A tryptophan in a long, aromatic-rich loop is the most distinctive residue of this site on a bacterial PilT domain protein. The helices nearby mix small nonpolar residues with acidic ones. We start from an 88-residue minibinder and make one change per step to the working design, the best found so far. Every structure here, and every gain, loss or lack of effect, is estimated by computation rather than measured.

Target sequence: MNKNIVLDTNVLLTALTSSRGTSHRLVAMIEDDRFRLHVSTPLVAEYESVLKRGRLALSESQIDDVIDFICARATHHQIFYLWRPALKDPDDDFVLELAVKAGADIVTWNEGDFKRAAQFGVKAVNPRIFLEQLEKTP

Starting binder: SREARMKRLAKGYIEDVKAFVEARRKYAATGEIVKDEDGNLLYSPEMTKRYYEKMIERGERFAPFVAEEDKAEHEEALEALKELEKKA

Folding the sequences together gives this model.
């Protein structure tokens, strides 16, 4: 059974910073069809903004290729800022709203940013723990 | 390509904003909270001015990538958000 996830931007940024980390391994598994990515317009816009400011050793063209790859593999959702402010920063609420709509877990290094996600039936999961769960399933 | 991606995102943004504006106006007129087919809210009465500002900011960032056939619709969507922001 494929897990449905929303990949928080910090995981994608970390994955592109180092070829040896948990984030890199998880992103590399996108082609293995072991989980289903979900995205929305605001999330993709955030990916571009953050990765291009992130001081990565990648050209802007290479960063665009990564984003295009993610968009080609992911399920796209319409997401509106339709909820009351559930999180402190409205720039973070769209991640939670996407996860609720998609029935997905949020994979993030900053689980604390999403403590209130559980009240909406959504889990925030550390990338290392998520990867361990995937490795238990053949 | 990036340009093709940004054009698709701009079109999605227009569709999202139109649905949001319609839901907000319906709530203002009738008190009905509109949901999509999966039960997700299309408008929350607790929206703050900051949320409208972020929606407008994103629309302005997408403007250079809006296809010629969609420019009027995009401009209409932004104007509707600005109108709602003034009332927030």
């Amino acid at each position: 059974m494929n897990k449905n996830i929303v990949l928080d931007t910090n995981v994608l940024l970390t994955a592109l910073t180092s070829s040896r980390g948990t984030s890199h391994r998880l992103v590399a598994m996108i082609e293995d069809d072991r989980f289903r990515l979900h995205v929305s317009t605001p999330l993709v816009a955030e990916y571009e903004s953050v990765l291009k400011r992130g001081r990565l050793a990648l050209s802007e063209s290479q960063i665009d290729d990564v984003i295009d790859f993610i968009c080609a593999r992911a399920t796209h959702h319409q997401i509106f800022y339709l909820w009351r402010p559930a999180l402190k920063d409205p720039d973070d609420d769209f991640v939670l709203e996407l996860a609720v709509k998609a029935g997905a877990d949020i994979v993030t290094w900053n689980e604390g940013d999403f403590k209130r996600a559980a009240q909406f039936g959504v889990k925030a999961v550390n990338p290392r723990i998520f990867l361990e769960q995937l490795e238990k399933t053949p | 390509s990036r340009e093709a991606r940004m054009k698709r995102l701009a079109k999605g943004y227009i569709e999202d904003v139109k649905a949001f504006v319609e839901a907000r106006r319906k709530y203002a007129a009738t008190g009905e909270i509109v949901k999509d087919e999966d039960g997700n809210l299309l408008y929350s009465p607790e929206m703050t001015k900051r949320y409208y500002e972020k929606m407008i900011e994103r629309g302005e960032r997408f403007a250079p990538f809006v296809a010629e056939e969609d420019k009027a619709e995009h401009e209409e969507a932004l104007e509707a958000l600005k109108e709602l922001e003034k009332k927030a």

What happens with F62->M, in the binder's second helix?

Prediction: The change is predicted to impair binding. F62 rests against the target's T41, whereas the methionine variant cannot be placed reliably on the target. A rigid ring may supply support that a flexible chain does not. F62 stays.

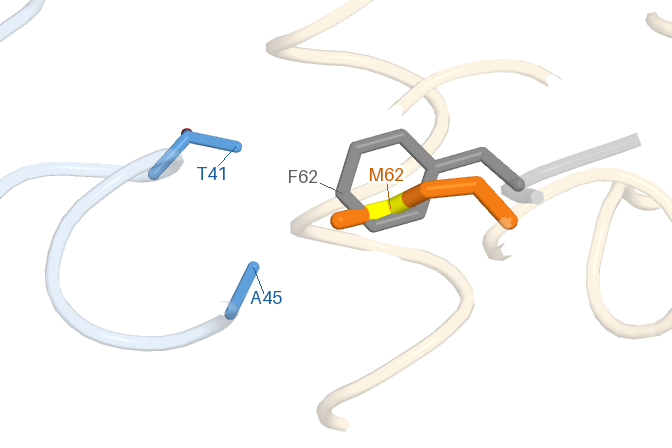
F62->M near the target's T41 and A45, with the old side chain gray, the new one orange and target residues blue. Here and below, any dashes link polar atoms that lie close in one sampled model; the text counts only contacts that most of the models share.

Earlier in that helix, what does the charge reversal R50->E do?

Prediction: It is predicted to be damaging. The binder's R50 lies against the target's P90, and with glutamate the complex has no dependable model. Since P90 sits between D89 and D91, charge repulsion is a plausible cause. We keep R50.

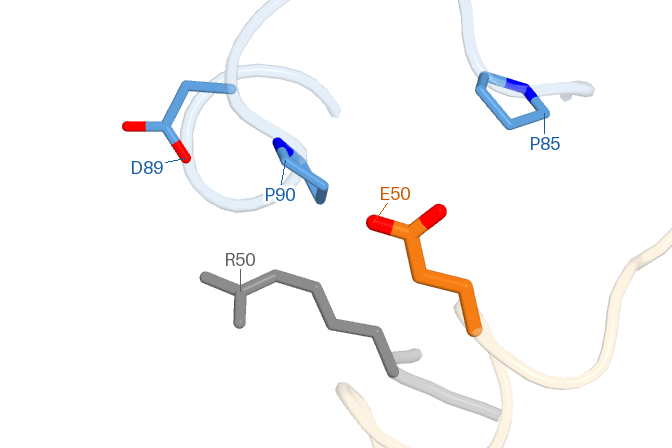
R50->E with the target's P85, D89 and P90.

How does R5->F fare in the binder's first helix?

Prediction: Binding is predicted to be impaired. R5 forms salt bridges with the target's E48, D64 and D68 and touches I67, though it also lies near the positive K52. The variant's position on the target is uncertain. Phenylalanine cannot pair with carboxylates, which probably explains the loss, and R5 remains.

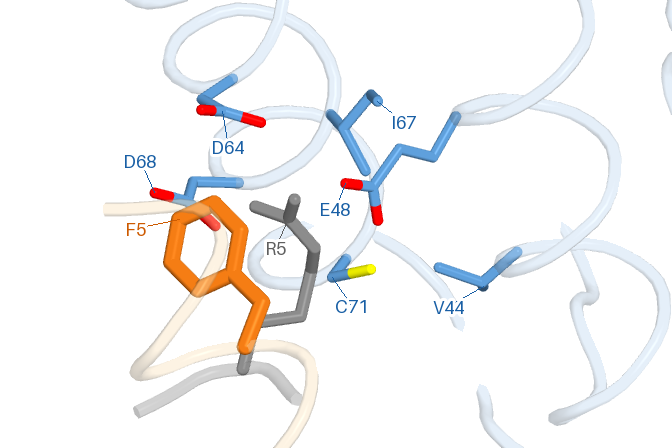
R5->F, laid onto the earlier design's pose, with target residues including E48, D64, I67 and D68.

Further along the first helix, what follows from G12->Y?

Prediction: This change is predicted to improve binding greatly. Glycine only grazes the target's T41, while tyrosine reaches H76. Elsewhere the binder's R5 meets V44 and its R61 pairs with E48, although F20 leaves the target's L82 and R58 leaves F94. The ring probably fills empty space, and replacing glycine may also steady the helix. Y12 enters the working design.

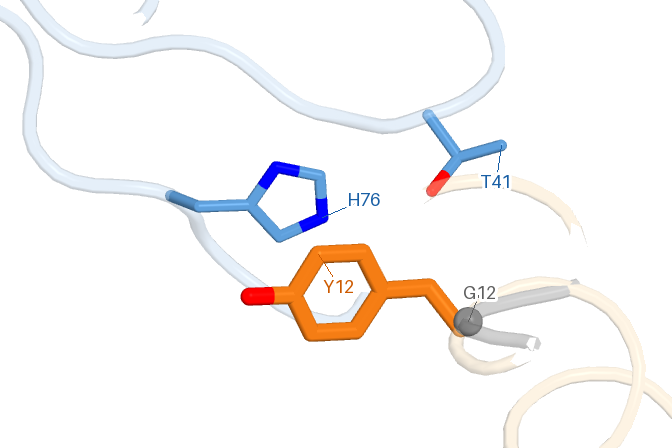
G12->Y with the target's T41 and H76.

What is the effect of Y51->R in the second helix?

Prediction: It is predicted to be highly advantageous. The tyrosine touches the target's R84 and P90 and hydrogen-bonds to D93. Arginine instead lies along Y81 and forms a salt bridge with E97, a natural arrangement for a flat, positively charged group.

The binder's loop also engages further: I33 meets the target's W83, N40 meets F80, and L41 makes a backbone hydrogen bond with Y81. These gains seem to outweigh the loss of R5's contact with V44 and A19's with F80. R51 is carried forward.

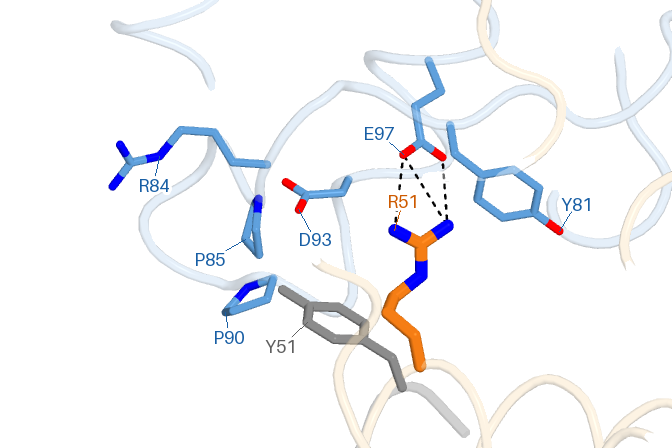
Y51->R with target residues including Y81, R84, P90, D93 and E97.

Does R61->K, in the same helix, make a difference?

Prediction: The swap is predicted to be tolerated. R61 pairs with the target's E48 and hydrogen-bonds to S49 and the backbone of A45, while lysine merely brushes these residues. The bonds evidently add little, perhaps because water can replace them. With nothing gained, R61 stays.

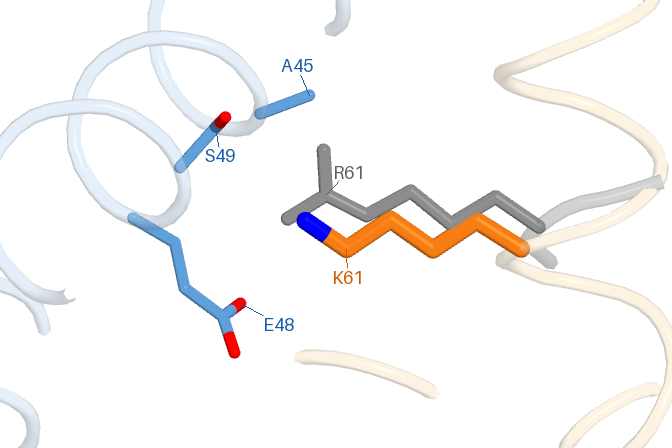
R61->K with the target's A45, E48 and S49.

In the binder's loop, what comes of E46->Y?

Prediction: Binding is predicted to improve. Both residues lie against the target's W83 and R84, but tyrosine adds a hydrogen bond to R84. The binder's D16 also bonds to the backbone of I79, and its L41 settles against Y81. A neutral polar group may fit here better than a carboxylate, despite the positive R84. The working design takes Y46.

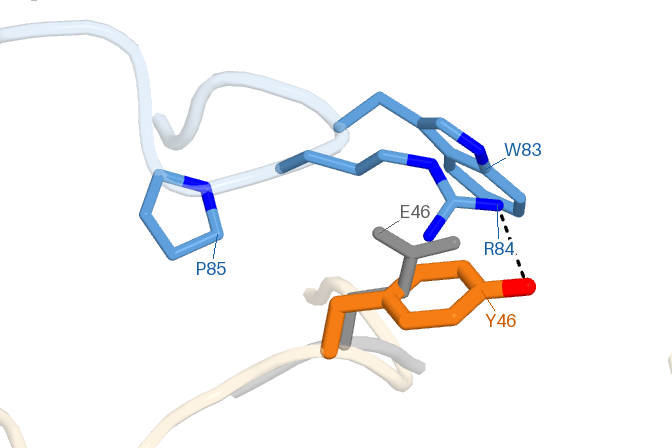
E46->Y with the target's W83, R84 and P85.

What does A19->F bring to the first helix?

Prediction: It is predicted to be tolerated, without benefit. Alanine scarcely reaches the target's Q78, and phenylalanine makes fuller contact. A polar glutamine probably offers the ring little reward, so A19 is retained.

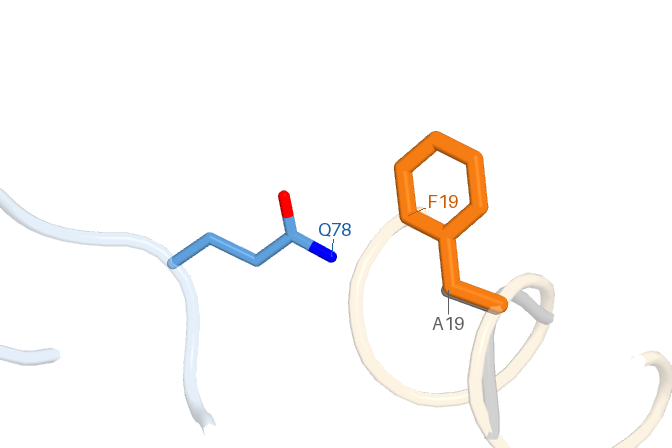
A19->F beside the target's Q78.

Returning to the second helix, how does R51->K compare?

Prediction: The change is predicted to be damaging. Lysine keeps the salt bridge with the target's E97 and adds one with D93, while the binder's R50 comes against D91. However, position 51 loses its contact with Y81, which the original tyrosine also lacked. This suggests that arginine's fit against that ring matters more than extra charge pairing. R51 stays.

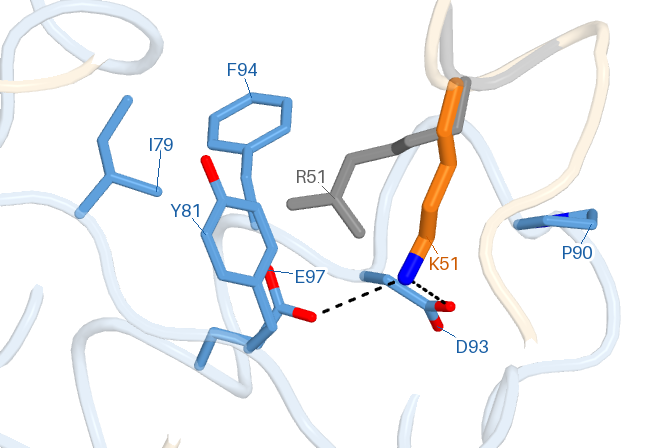
R51->K with target residues including Y81, D93 and E97.

What about L42->Y in the binder's loop?

Prediction: Binding is predicted to stay about the same. Leucine touches the target's F80, and tyrosine preserves that contact while extending to Q78. As at position 19, reaching this glutamine brings no apparent advantage. We keep L42.

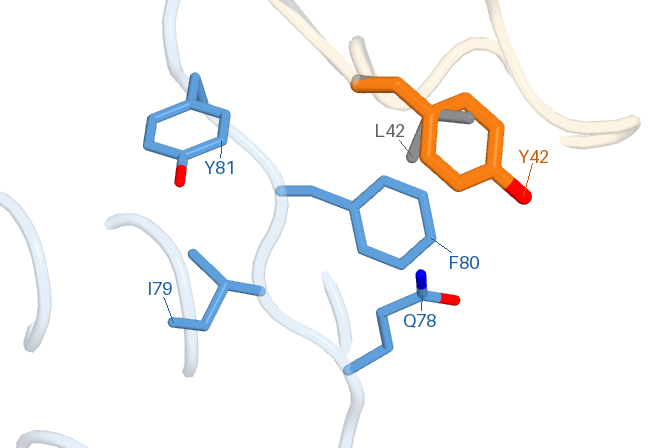
L42->Y with the target's Q78, I79, F80 and Y81.

In the same loop, what does Y46->N do?

Prediction: Asparagine is predicted to be tolerated. It still touches the target's W83 and R84, trading tyrosine's hydrogen bond to R84 for one to the backbone of W83. An aromatic ring therefore seems unnecessary. Tyrosine and asparagine are both uncharged and form a hydrogen bond here, which may be what separates them from glutamate. Y46 remains.

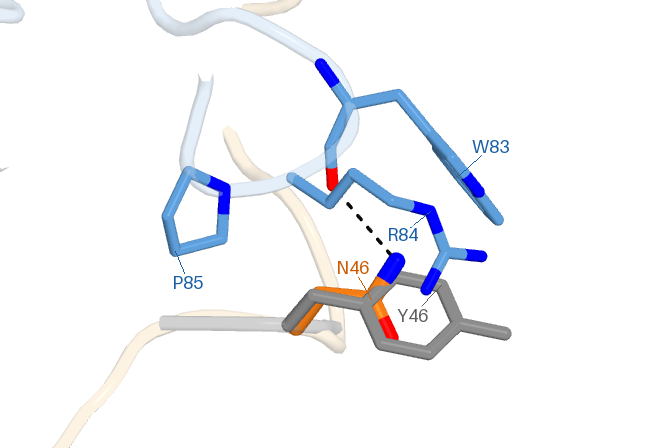
Y46->N with the target's W83, R84 and P85.

How does the first helix respond to F20->W?

Prediction: The substitution is predicted to impair binding. Either ring lies against the target's Y81, so the contacts do not explain the difference. The larger indole may be awkward to accommodate, and F20 is kept.

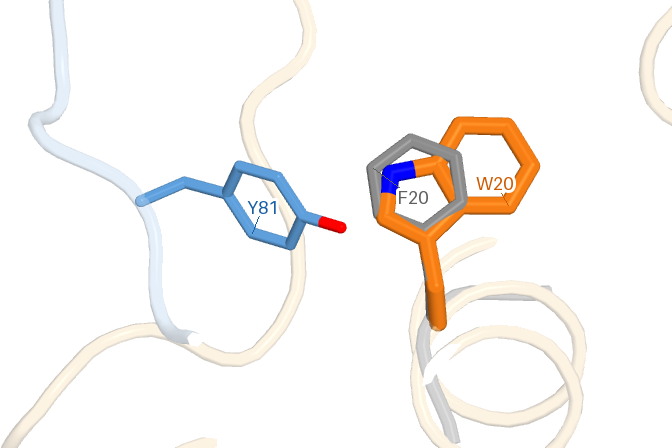
F20->W beside the target's Y81.

What is the result of P45->M in the binder's loop?

Prediction: It is predicted to be damaging. Proline sits against the target's W83, but methionine finds no lasting partner. The binder's S44 also loses W83, and its Y46 gives up the hydrogen bond to R84 while gaining contact with P85. Proline probably both shapes the loop and offers a compact face to the tryptophan. P45 stays.

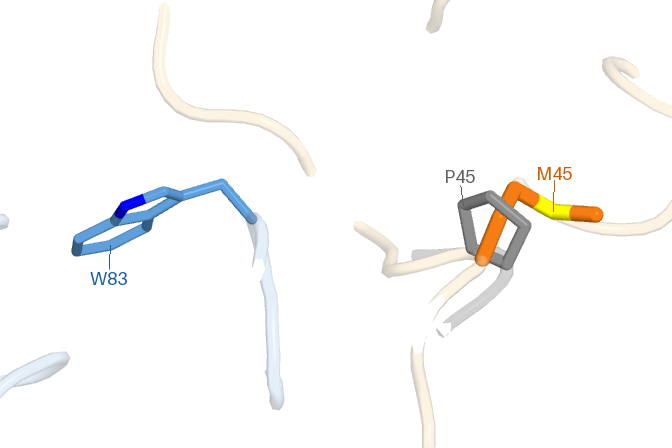
P45->M beside the target's W83.

Earlier in the loop, what happens with L41->P?

Prediction: This change is predicted to be tolerated. Proline keeps the backbone hydrogen bond with the target's Y81 and the contact with W83, though it no longer lies against Y81. Having no amide hydrogen, it presumably bonds through its carbonyl.

The binder's E37 and D38 gain salt bridges with K101, and its R50 touches D91. Meanwhile D16 loses its bond to I79 and R61 its pairing with E48. These shifts may cancel, and L41 is retained.

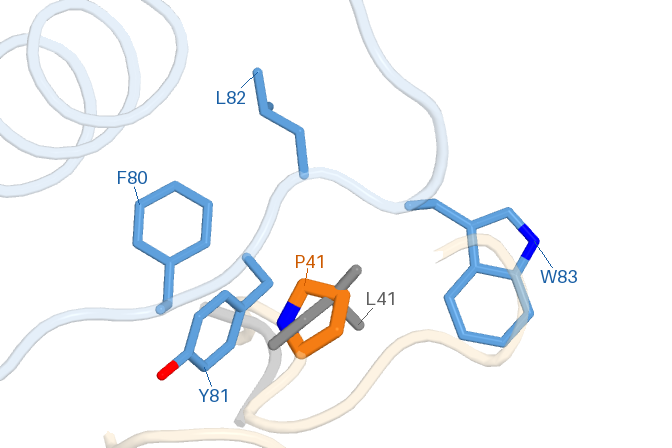
L41->P with the target's F80, Y81, L82 and W83.

At the start of the first helix, how does R2->M fare?

Prediction: Methionine is predicted to impair binding. It keeps the contact with the target's D64 and removes a positive charge near K52, but gives up the salt bridge with E48. The binder's R5 also loses E48 while gaining C71, and R61 loses its hydrogen bonds to A45 and S49 and comes near K52. R2 appears to help organize this charged patch, and it stays.

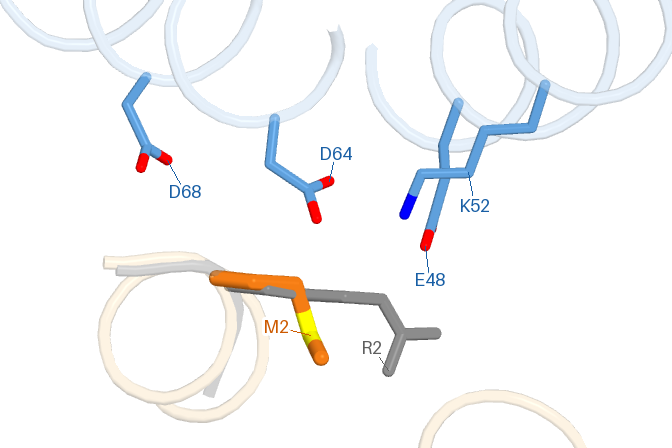
R2->M with the target's E48, K52, D64 and D68.

What follows from Y43->V in the binder's loop?

Prediction: Binding is predicted to be impaired. Neither side chain does more than skim the target's Y81. The binder's S44 gains a hydrogen bond to the backbone of L82, and D16 loses its bond to I79, a loss that was tolerated with L41->P. The contacts offer no clear explanation, though tyrosine may support the binder's own loop. We keep Y43.

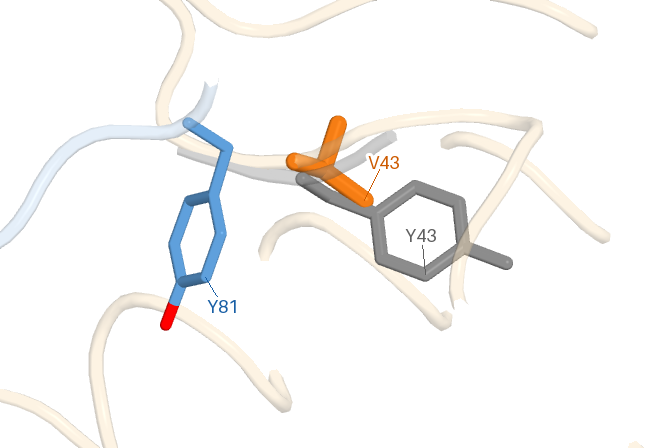
Y43->V near the target's Y81.

Back at loop position 41, what does L41->F do?

Prediction: Little change in binding is predicted. Phenylalanine retains the backbone bond with the target's Y81 and the contact with W83, but loses leucine's packing against Y81. The binder's D38 pairs with K101, again without a net gain. L41 remains.

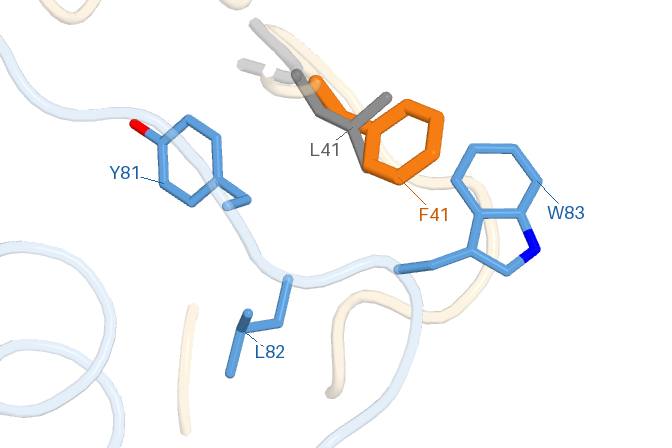
L41->F with the target's Y81, L82 and W83.

And how does L41->I compare at that position?

Prediction: Isoleucine is predicted to be tolerated. It too stops leaning on the target's Y81 while keeping the backbone bond and touching W83. Every residue tried here shares those features, suggesting that the exact nonpolar shape matters little. L41 stays.

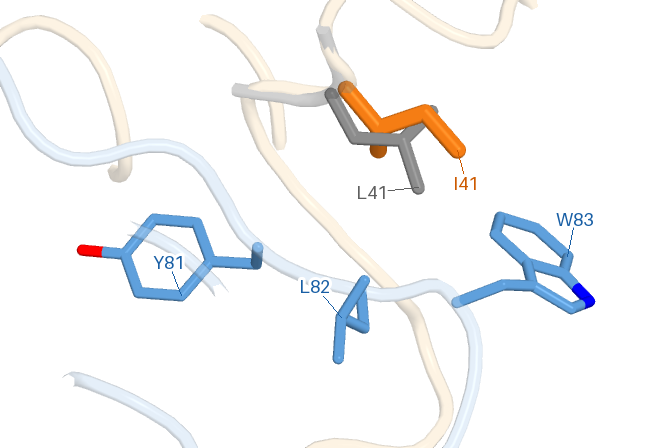
L41->I with the target's Y81, L82 and W83.

What does Y13->F do in the first helix?

Prediction: Removing the hydroxyl is predicted to be tolerated. Tyrosine is only marginally in touch with the target's T41, and phenylalanine has no persistent target contact, so there seems little to lose. Y13 is kept.

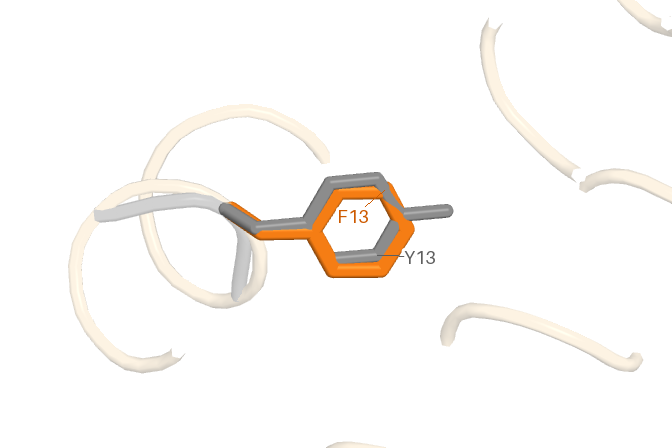
Y13->F, with no target residue close enough to be drawn.

The best design overall is G12->Y/E46->Y/Y51->R. It is predicted to bind far better than the starting binder, and its interface is modelled with confidence.

Final binder: SREARMKRLAKYYIEDVKAFVEARRKYAATGEIVKDEDGNLLYSPYMTKRRYEKMIERGERFAPFVAEEDKAEHEEALEALKELEKKA

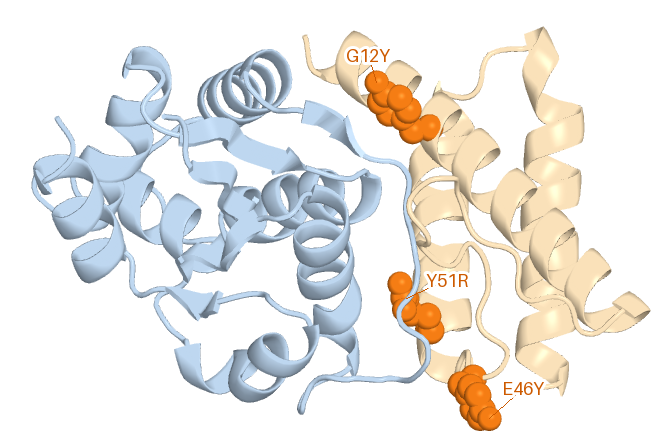
The whole final complex, with the target pale blue, the binder pale orange and the side chains that differ from the start as orange spheres.

For this target, the predictions favor positive side chains facing the acidic patch of E48, D64 and D68, supplied by the binder's R2 and R5. Nearby, they favor phenylalanine at binder position 62 against T41, and tyrosine over glycine at 12, reaching H76. Arginine is preferred at 51, where it engages both Y81 and E97, and over glutamate at 50, beside D91.

Along the target's aromatic loop, they favor phenylalanine at binder position 20 against Y81, proline at 45 against W83, and an uncharged hydrogen-bonding residue at 46. Position 41 accepts varied nonpolar side chains, all preserving its backbone bond to Y81. Tyrosine is preferred to valine at 43 despite little direct contact, while positions 13, 19, 42 and 61 accept the alternatives tried.

The predictions argue against nonpolar replacements at binder positions 2 and 5, glutamate at 46 or 50, methionine at 45 or 62, tryptophan at 20 and lysine at 51. Added contact with the target's Q78 or K101 brings no net predicted gain, so a new contact should be judged by how the whole interface responds.